# Shaping a minibinder against a RelE/ParE family toxin

A lone tyrosine sits on a strand, in a binding site otherwise built from helices and loops. It belongs to our target, a bacterial RelE/ParE family toxin of a type II toxin-antitoxin system. The binder has 64 residues and meets it with two helices and their connecting loop.

Target sequence: MRRVFKTRTFTRSMKKAGLTDAALCAAVEEMHQGLVDADLGGDVVKKRVALPGQGKRGGARTIVATKMAGRWFFLYGFSKNERSNIDKDELRVLQEVARELLGFDDRQLAIALAAGEIVEICDGDDKA

Starting binder: MSEEIKEQMKKAEKMEKNLEKIREKVEKFPNSESKKDLKRMISMLLSIVKLMKLFIEEEEEEKQ

Predicted structure:
Amino acid sequence: MRRVFKTRTFTRSMKKAGLTDAALCAAVEEMHQGLVDADLGGDVVKKRVALPGQGKRGGARTIVATKMAGRWFFLYGFSKNERSNIDKDELRVLQEVARELLGFDDRQLAIALAAGEIVEICDGDDKA
Amino acid sequence: MSEEIKEQMKKAEKMEKNLEKIREKVEKFPNSESKKDLKRMISMLLSIVKLMKLFIEEEEEEKQ
């Protein structure tokens, strides 16, 4: 079963961009089929997500932690207008964070959800 | 102490140690919005691990 999450940090960084959960869920479906914009290594991928009211090239860039099965974590995002790229030192940190998050067991995941540090999305179609 | 509780604590302590090393790396980054975001992310994970350690300690005390 696919489970998709966004971190509090991701939510704050992308709130001004108007990024919707529906757009994130569509992006995960595309990534599941192998459509990523870059495989950055260390279970981290880069994916563009369309923003409402933007041209096709003005979308958000998102950094996603995933083994391409099961769990997907949106870690960080930025718009093209705000940043050109992530540097190598930042990427290494994101890869290390991805490793720890992807290693969470169900108890640790439940604690993170209850504390509001991550939010589960894309589960509305399968759950009430 | 059961072997299950010992294993859970070892995992939590390893996670905490790894996260503290990552935090030290990020502290050396030039000041930026991305540095702030990375620091928040690491603090989030450390909070979760510390809560997990408290739950494990509570389970151990109840068995005694």

All structures and effects on binding here come from computation, not experiment. Each variant makes one or more swaps in the parent, the best design so far, and is compared with it. Target residues are labelled as such; all others are the binder's.

## Variant 1: L38F

L38, on helix 2, rests against target E90, V93 and L94. With phenylalanine here, the design is predicted to bind more tightly and becomes the parent. The ring keeps those neighbours and reaches target Y76, while M52 picks up target F104. The larger side chain probably fills this hollow more completely.

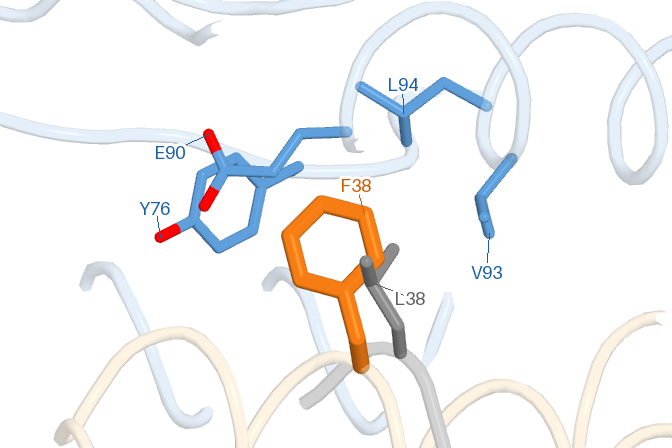
L38F beside target Y76, E90, V93 and L94, with the old side chain gray, the new one orange and target residues blue. These views use one predicted model apiece and draw its polar contacts as dashes; a bond that most other predictions lack is treated as absent in the text.

## Variant 2: I22V

On helix 1, I22 lies against target V93 and E96. Trimming it to valine leaves predicted binding about the same, and the parent stays. Valine reaches both partners, so the extra carbon seems dispensable. The salt bridge from K25 to target E96 disappears without evident cost.

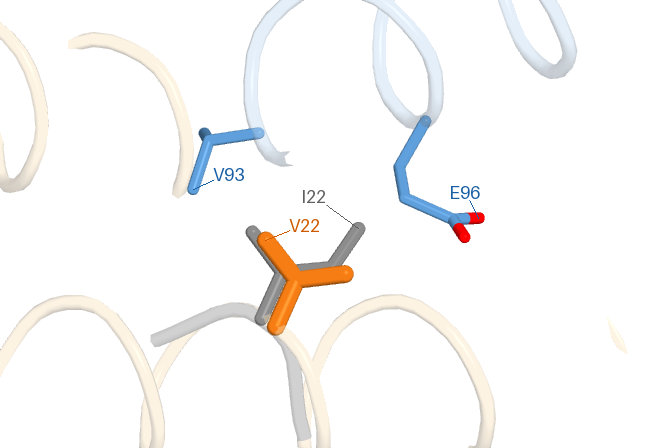
I22V with target V93 and E96.

## Variant 3: Q8E, K25E and F38Y

Q8 hydrogen-bonds to target R107, K25 pairs with target E96, and F38 occupies the hollow by target Y76. The predicted effect is neutral, so nothing carries forward. E8 and E25 form salt bridges with target R107 and R92, respectively. Y38 hydrogen-bonds to target E90 but gives up packing against target Y76 and V93. Gains and losses may cancel.

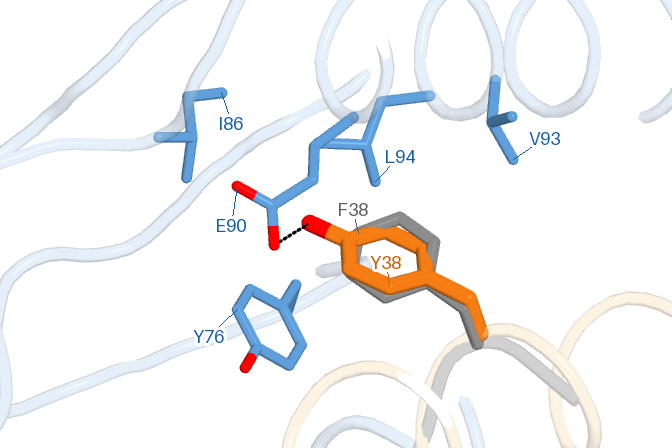
F38Y among target Y76, I86, E90, V93 and L94.

## Variant 4: M41S

M41, on helix 2, nestles among target T9, L94 and V97. The serine variant is expected to be a much weaker binder and is dropped. S41 hydrogen-bonds to target T9 and E117, but the hydrophobic packing is gone, and L45 and I48 lose target L101 and F104, respectively. Polar bonds apparently cannot replace a long nonpolar side chain here.

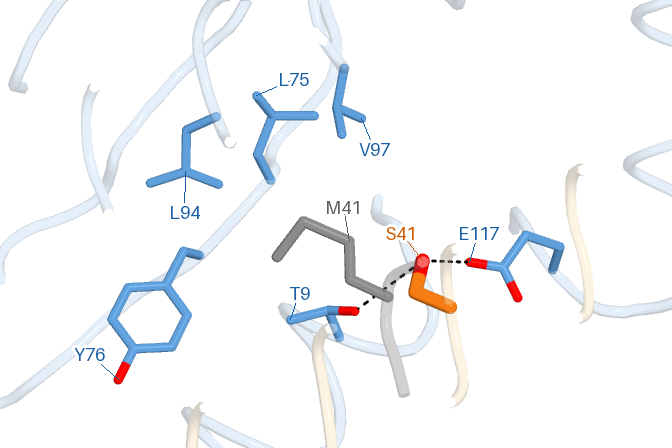
M41S with target T9, L94, V97 and E117.

## Variant 5: F38E, M44I and F55L

Along helix 2, F38 fills its hollow, M44 touches target T7 and E117, and F55 meets target I111. The modelled interface deteriorates sharply, and the parent stands. The variant cannot be placed reliably on the target, so its contacts are unknown. A carboxylate among nonpolar residues and beside target E90 is a plausible cause, though no swap is isolated.

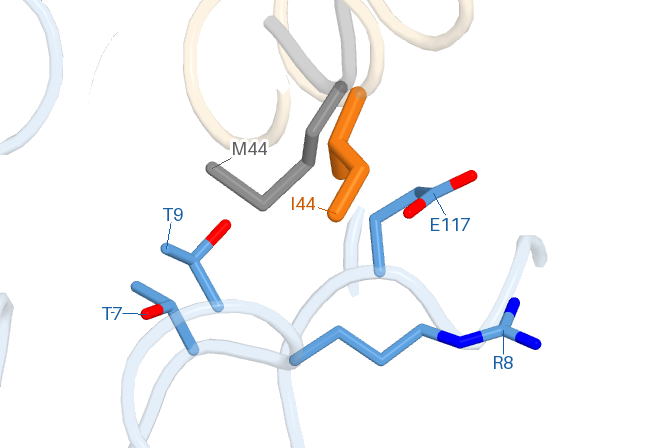
M44I, overlaid on the parent's pose, near target T7, R8, T9 and E117.

## Variant 6: M15F

M15, on helix 1, leans on target F104. The swap is predicted to stabilize the complex and joins L38F in the parent. F15 touches target E100 as well as F104, and D37 gains a hydrogen bond to target Y76, although I48 loses target F104. A hydrophobic group less flexible than methionine may suit this patch.

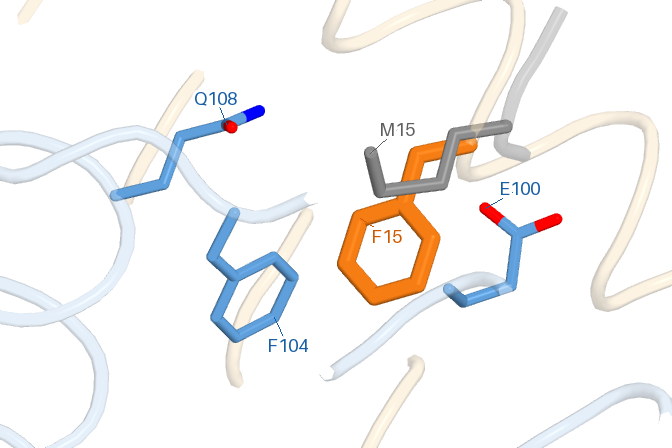
M15F with target E100, F104 and Q108.

## Variant 7: E16Q

E16, on helix 1, has no lasting contact with the target. Predicted binding is essentially unchanged, and the swap is not kept. Glutamine finds no partner either, which likely explains why removing the charge matters so little.

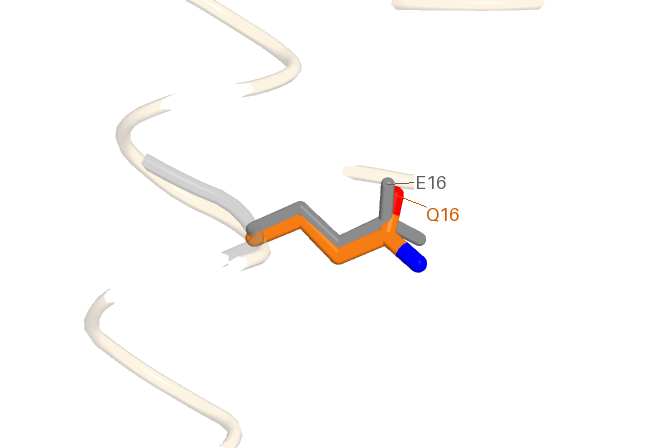
E16Q, with no target residue near enough to draw.

## Variant 8: F29W

From the binder's loop, F29 covers target D89, E90 and V93. The predicted effect of tryptophan is negative, so phenylalanine stays. W29 touches the same residues, but N18, K25 and V26 lose contacts with target E100, E96 and V93, respectively. The bulkier ring may nudge helix 1 away.

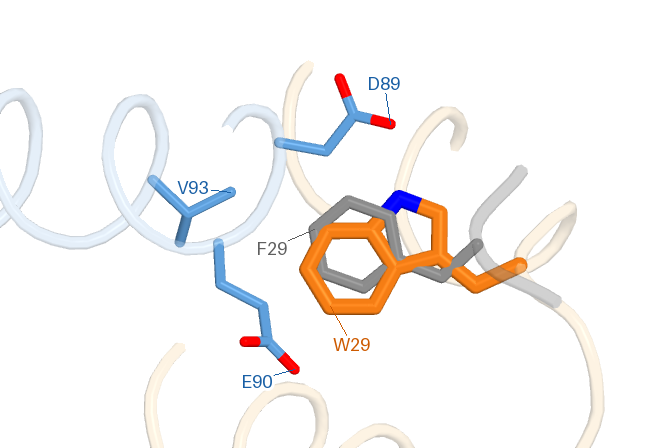
F29W against target D89, E90 and V93.

## Variant 9: F29L

Leucine now replaces the same ring over target D89, E90 and V93. This variant is expected to bind about as well as the parent, which is retained. L29 holds only target D89, and I22 shifts from target V93 to V97. The ring's wider coverage thus appears to add little.

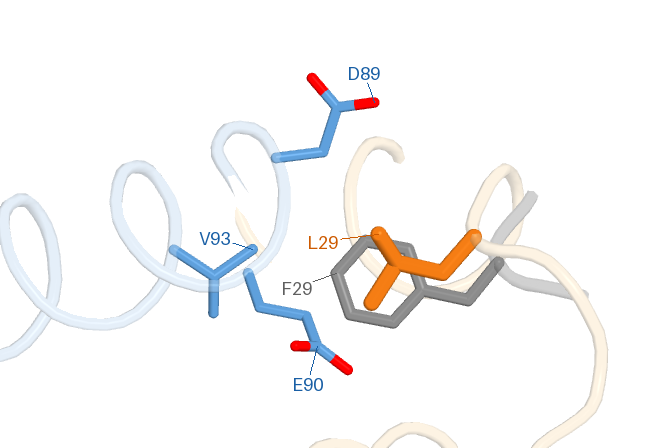
F29L against target D89, E90 and V93.

## Variant 10: F29R, F38N and L45V

F29 and F38 both touch target E90 and V93, among others, while L45 meets target V97. Together the swaps are predicted to destabilize the complex severely, and they are discarded. The binder shifts position. R29 forms a salt bridge with target D89 and V45 keeps target V97, but N38 retains only target E90, and helix 1 loses contacts. Losing the ring at 38 may contribute, though the blame cannot be divided.

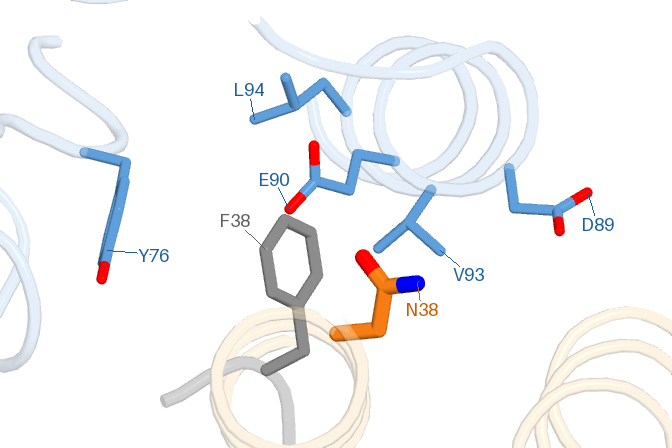
F38N with target Y76, D89, E90, V93 and L94.

## Variant 11: F15I

F15 lies against target E100 and F104. With isoleucine the modelled interface holds steady, and the parent keeps F15. I15 touches only target F104, suggesting that neither an aromatic ring nor the contact with target E100 is essential. A branched hydrophobic side chain seems to serve too.

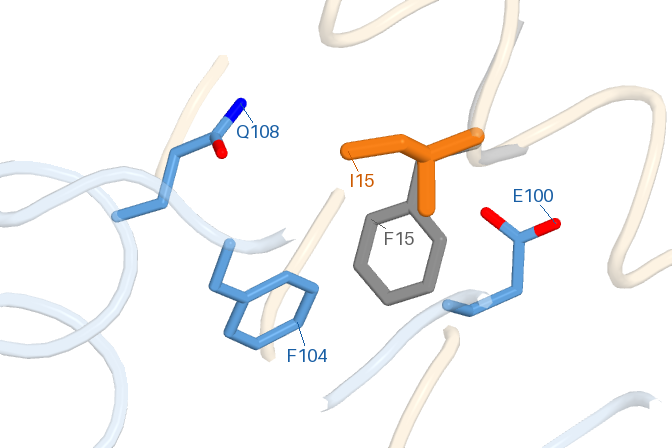
F15I with target E100, F104 and Q108.

## Variant 12: S34W, R40Q and L45I

On helix 2, S34 hydrogen-bonds to target E90, R40 sits against the like-charged target R12, and L45 touches target V97. The variant is predicted to bind more weakly and is set aside. W34 trades the hydrogen bond for contact with target R83, Q40 only grazes target T9 and R12, and I45 reaches target V97 and L101. Tryptophan may be too bulky here, but the contacts single out no cause.

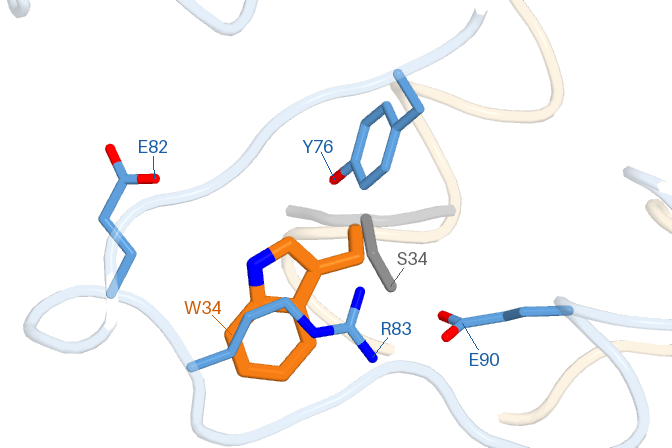
S34W near target Y76, E82, R83 and E90.

## Variant 13: E59D

E59, late in helix 2, forms a salt bridge with target R107. Shortening it makes no appreciable difference to predicted binding, and the parent remains. D59 keeps the bridge, presumably because the flexible arginine accommodates either acid.

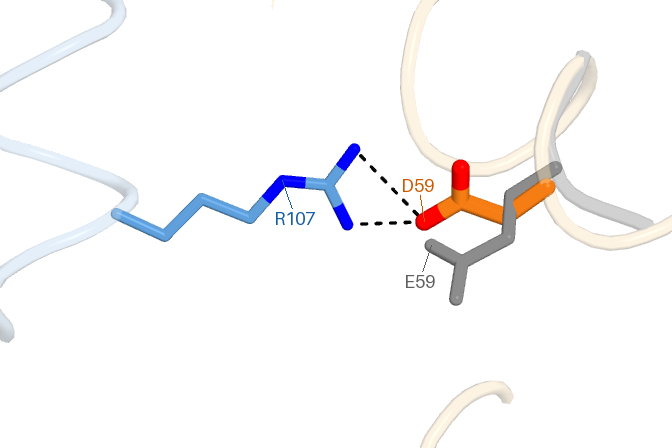
E59D with target R107.

## Variant 14: F15A, K25E and R40M

F15 contacts target E100 and F104, K25 pairs with target E96, and R40 abuts target R12. The modelled interface deteriorates, so these swaps are left behind. A15 scarcely reaches target E100, E25 has no steady partner, and M40 lies along target R8 and R12. K11 also loses its salt bridge to target D105. Lost bulk at 15 is a reasonable suspect, though it is not tested alone.

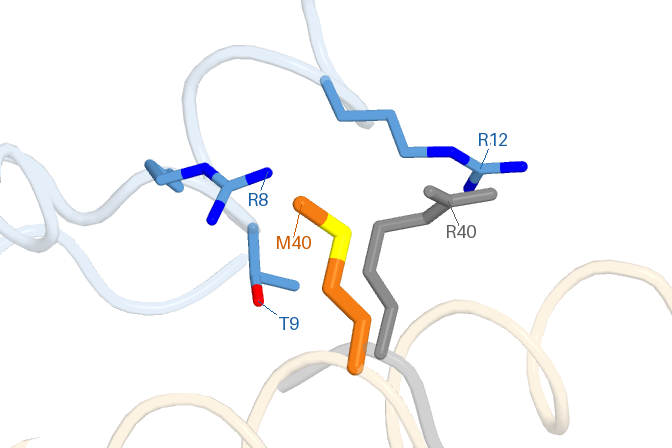
R40M beside target R8, T9 and R12.

## Variant 15: L45D

L45 rests on target V97. Aspartate is expected to make a weaker binder, and leucine is retained. D45 merely brushes target V97 and L101. The likely problem is that a short, charged side chain gives up hydrophobic packing and finds no polar partner in return.

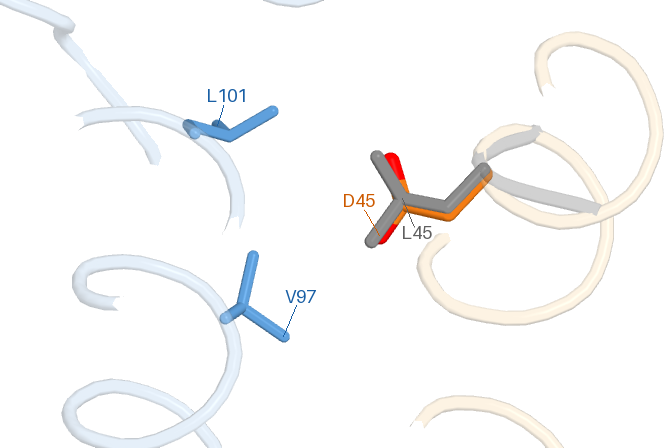
L45D facing target V97 and L101.

## Variant 16: F38M, R40Q and L51F

F38 sits in its hollow, R40 by target R12, and L51 on target A115. The predicted effect is negative, and the parent is unchanged. M38 keeps target Y76, E90 and L94 but misses target V93. Q40 hardly meets target T9, while F51 stays on target A115. Poorer filling at 38 could be responsible, despite a new hydrogen bond from S47 to target E117, but the other swaps may contribute.

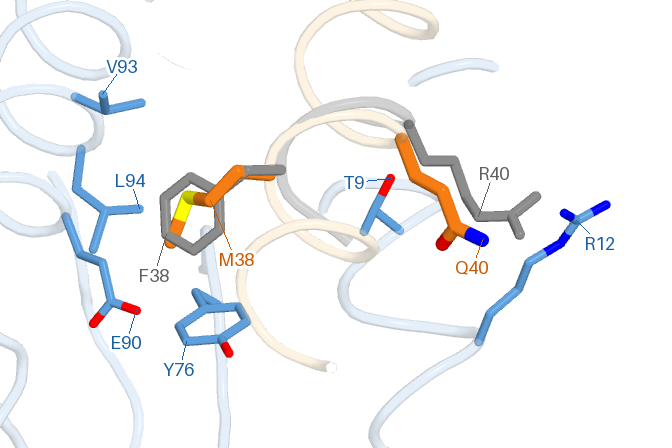
F38M and R40Q with target T9, R12, Y76, E90, V93 and L94.

## Variant 17: S34A, M44D and I48L

S34 hydrogen-bonds to target E90, M44 touches target T7 and E117, and I48 meets target A112, E117 and I118. The modelled interface improves, and all three swaps enter the parent. A34 makes only glancing contacts. D44 forms a salt bridge with target R12, though it lies near the like-charged target E117. L48 spreads across target F104, I111, A112 and E117, while L51 loses target A115. The new charge pair and the repacking may both help, but neither can be credited alone.

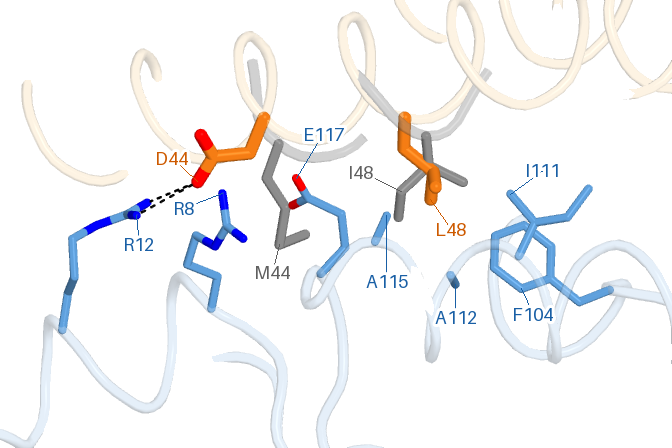
I48L and M44D with target R8, R12, F104, I111, A112, A115 and E117.

## Variant 18: Q8H, F29L and R40Q

Q8 hydrogen-bonds to target R107, F29 covers target D89, E90 and V93, and R40 adjoins target R12. Predicted binding stays level, so the parent is kept. H8 touches target R107 without the hydrogen bond, L29 contacts target D89 and E90, and Q40 meets target R12 without a like charge. Relieved repulsion may offset lost contacts, or each change may simply matter little.

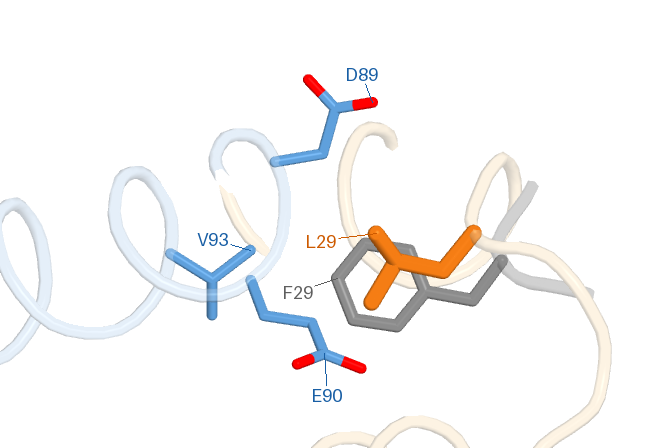
F29L beside target D89, E90 and V93.

## The resulting design

The best design is variant 17, which carries M15F, S34A, L38F, M44D and I48L. It is predicted to bind far more tightly than the start, and its interface is modelled with confidence.

Final binder: MSEEIKEQMKKAEKFEKNLEKIREKVEKFPNSEAKKDFKRMISDLLSLVKLMKLFIEEEEEEKQ

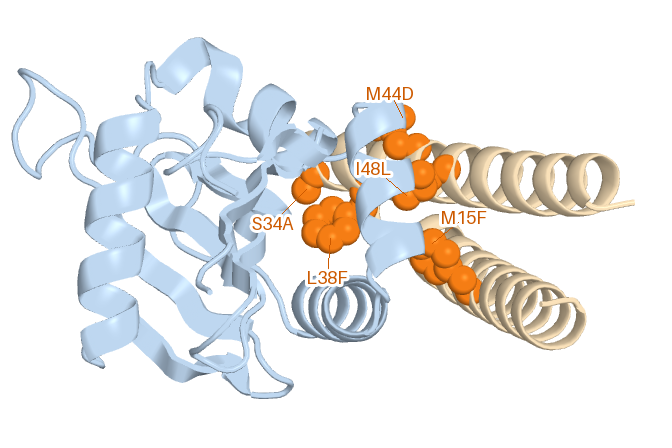
The whole final complex, with the target pale blue, the binder pale orange and side chains that differ from the start as orange spheres.

## What this target wants from a binder

The predictions favor a hydrophobic stripe along helix 2: phenylalanine at 38 beside target Y76, methionine at 41 against target L94 and V97, and leucine at 45 on target V97. On helix 1, they favor phenylalanine or isoleucine at 15, against target F104. Leucine at 48, aspartate at 44 facing target R12, and alanine at 34 are supported as a set.

The periphery appears more forgiving, accepting valine at 22, leucine at 29 and either acid at 59. The models argue against serine at 41, aspartate at 45 and tryptophan at 29, and, from combined swaps only, against glutamate or asparagine at 38. Above all, they favor keeping the nonpolar centre filled over trading its packing for hydrogen bonds.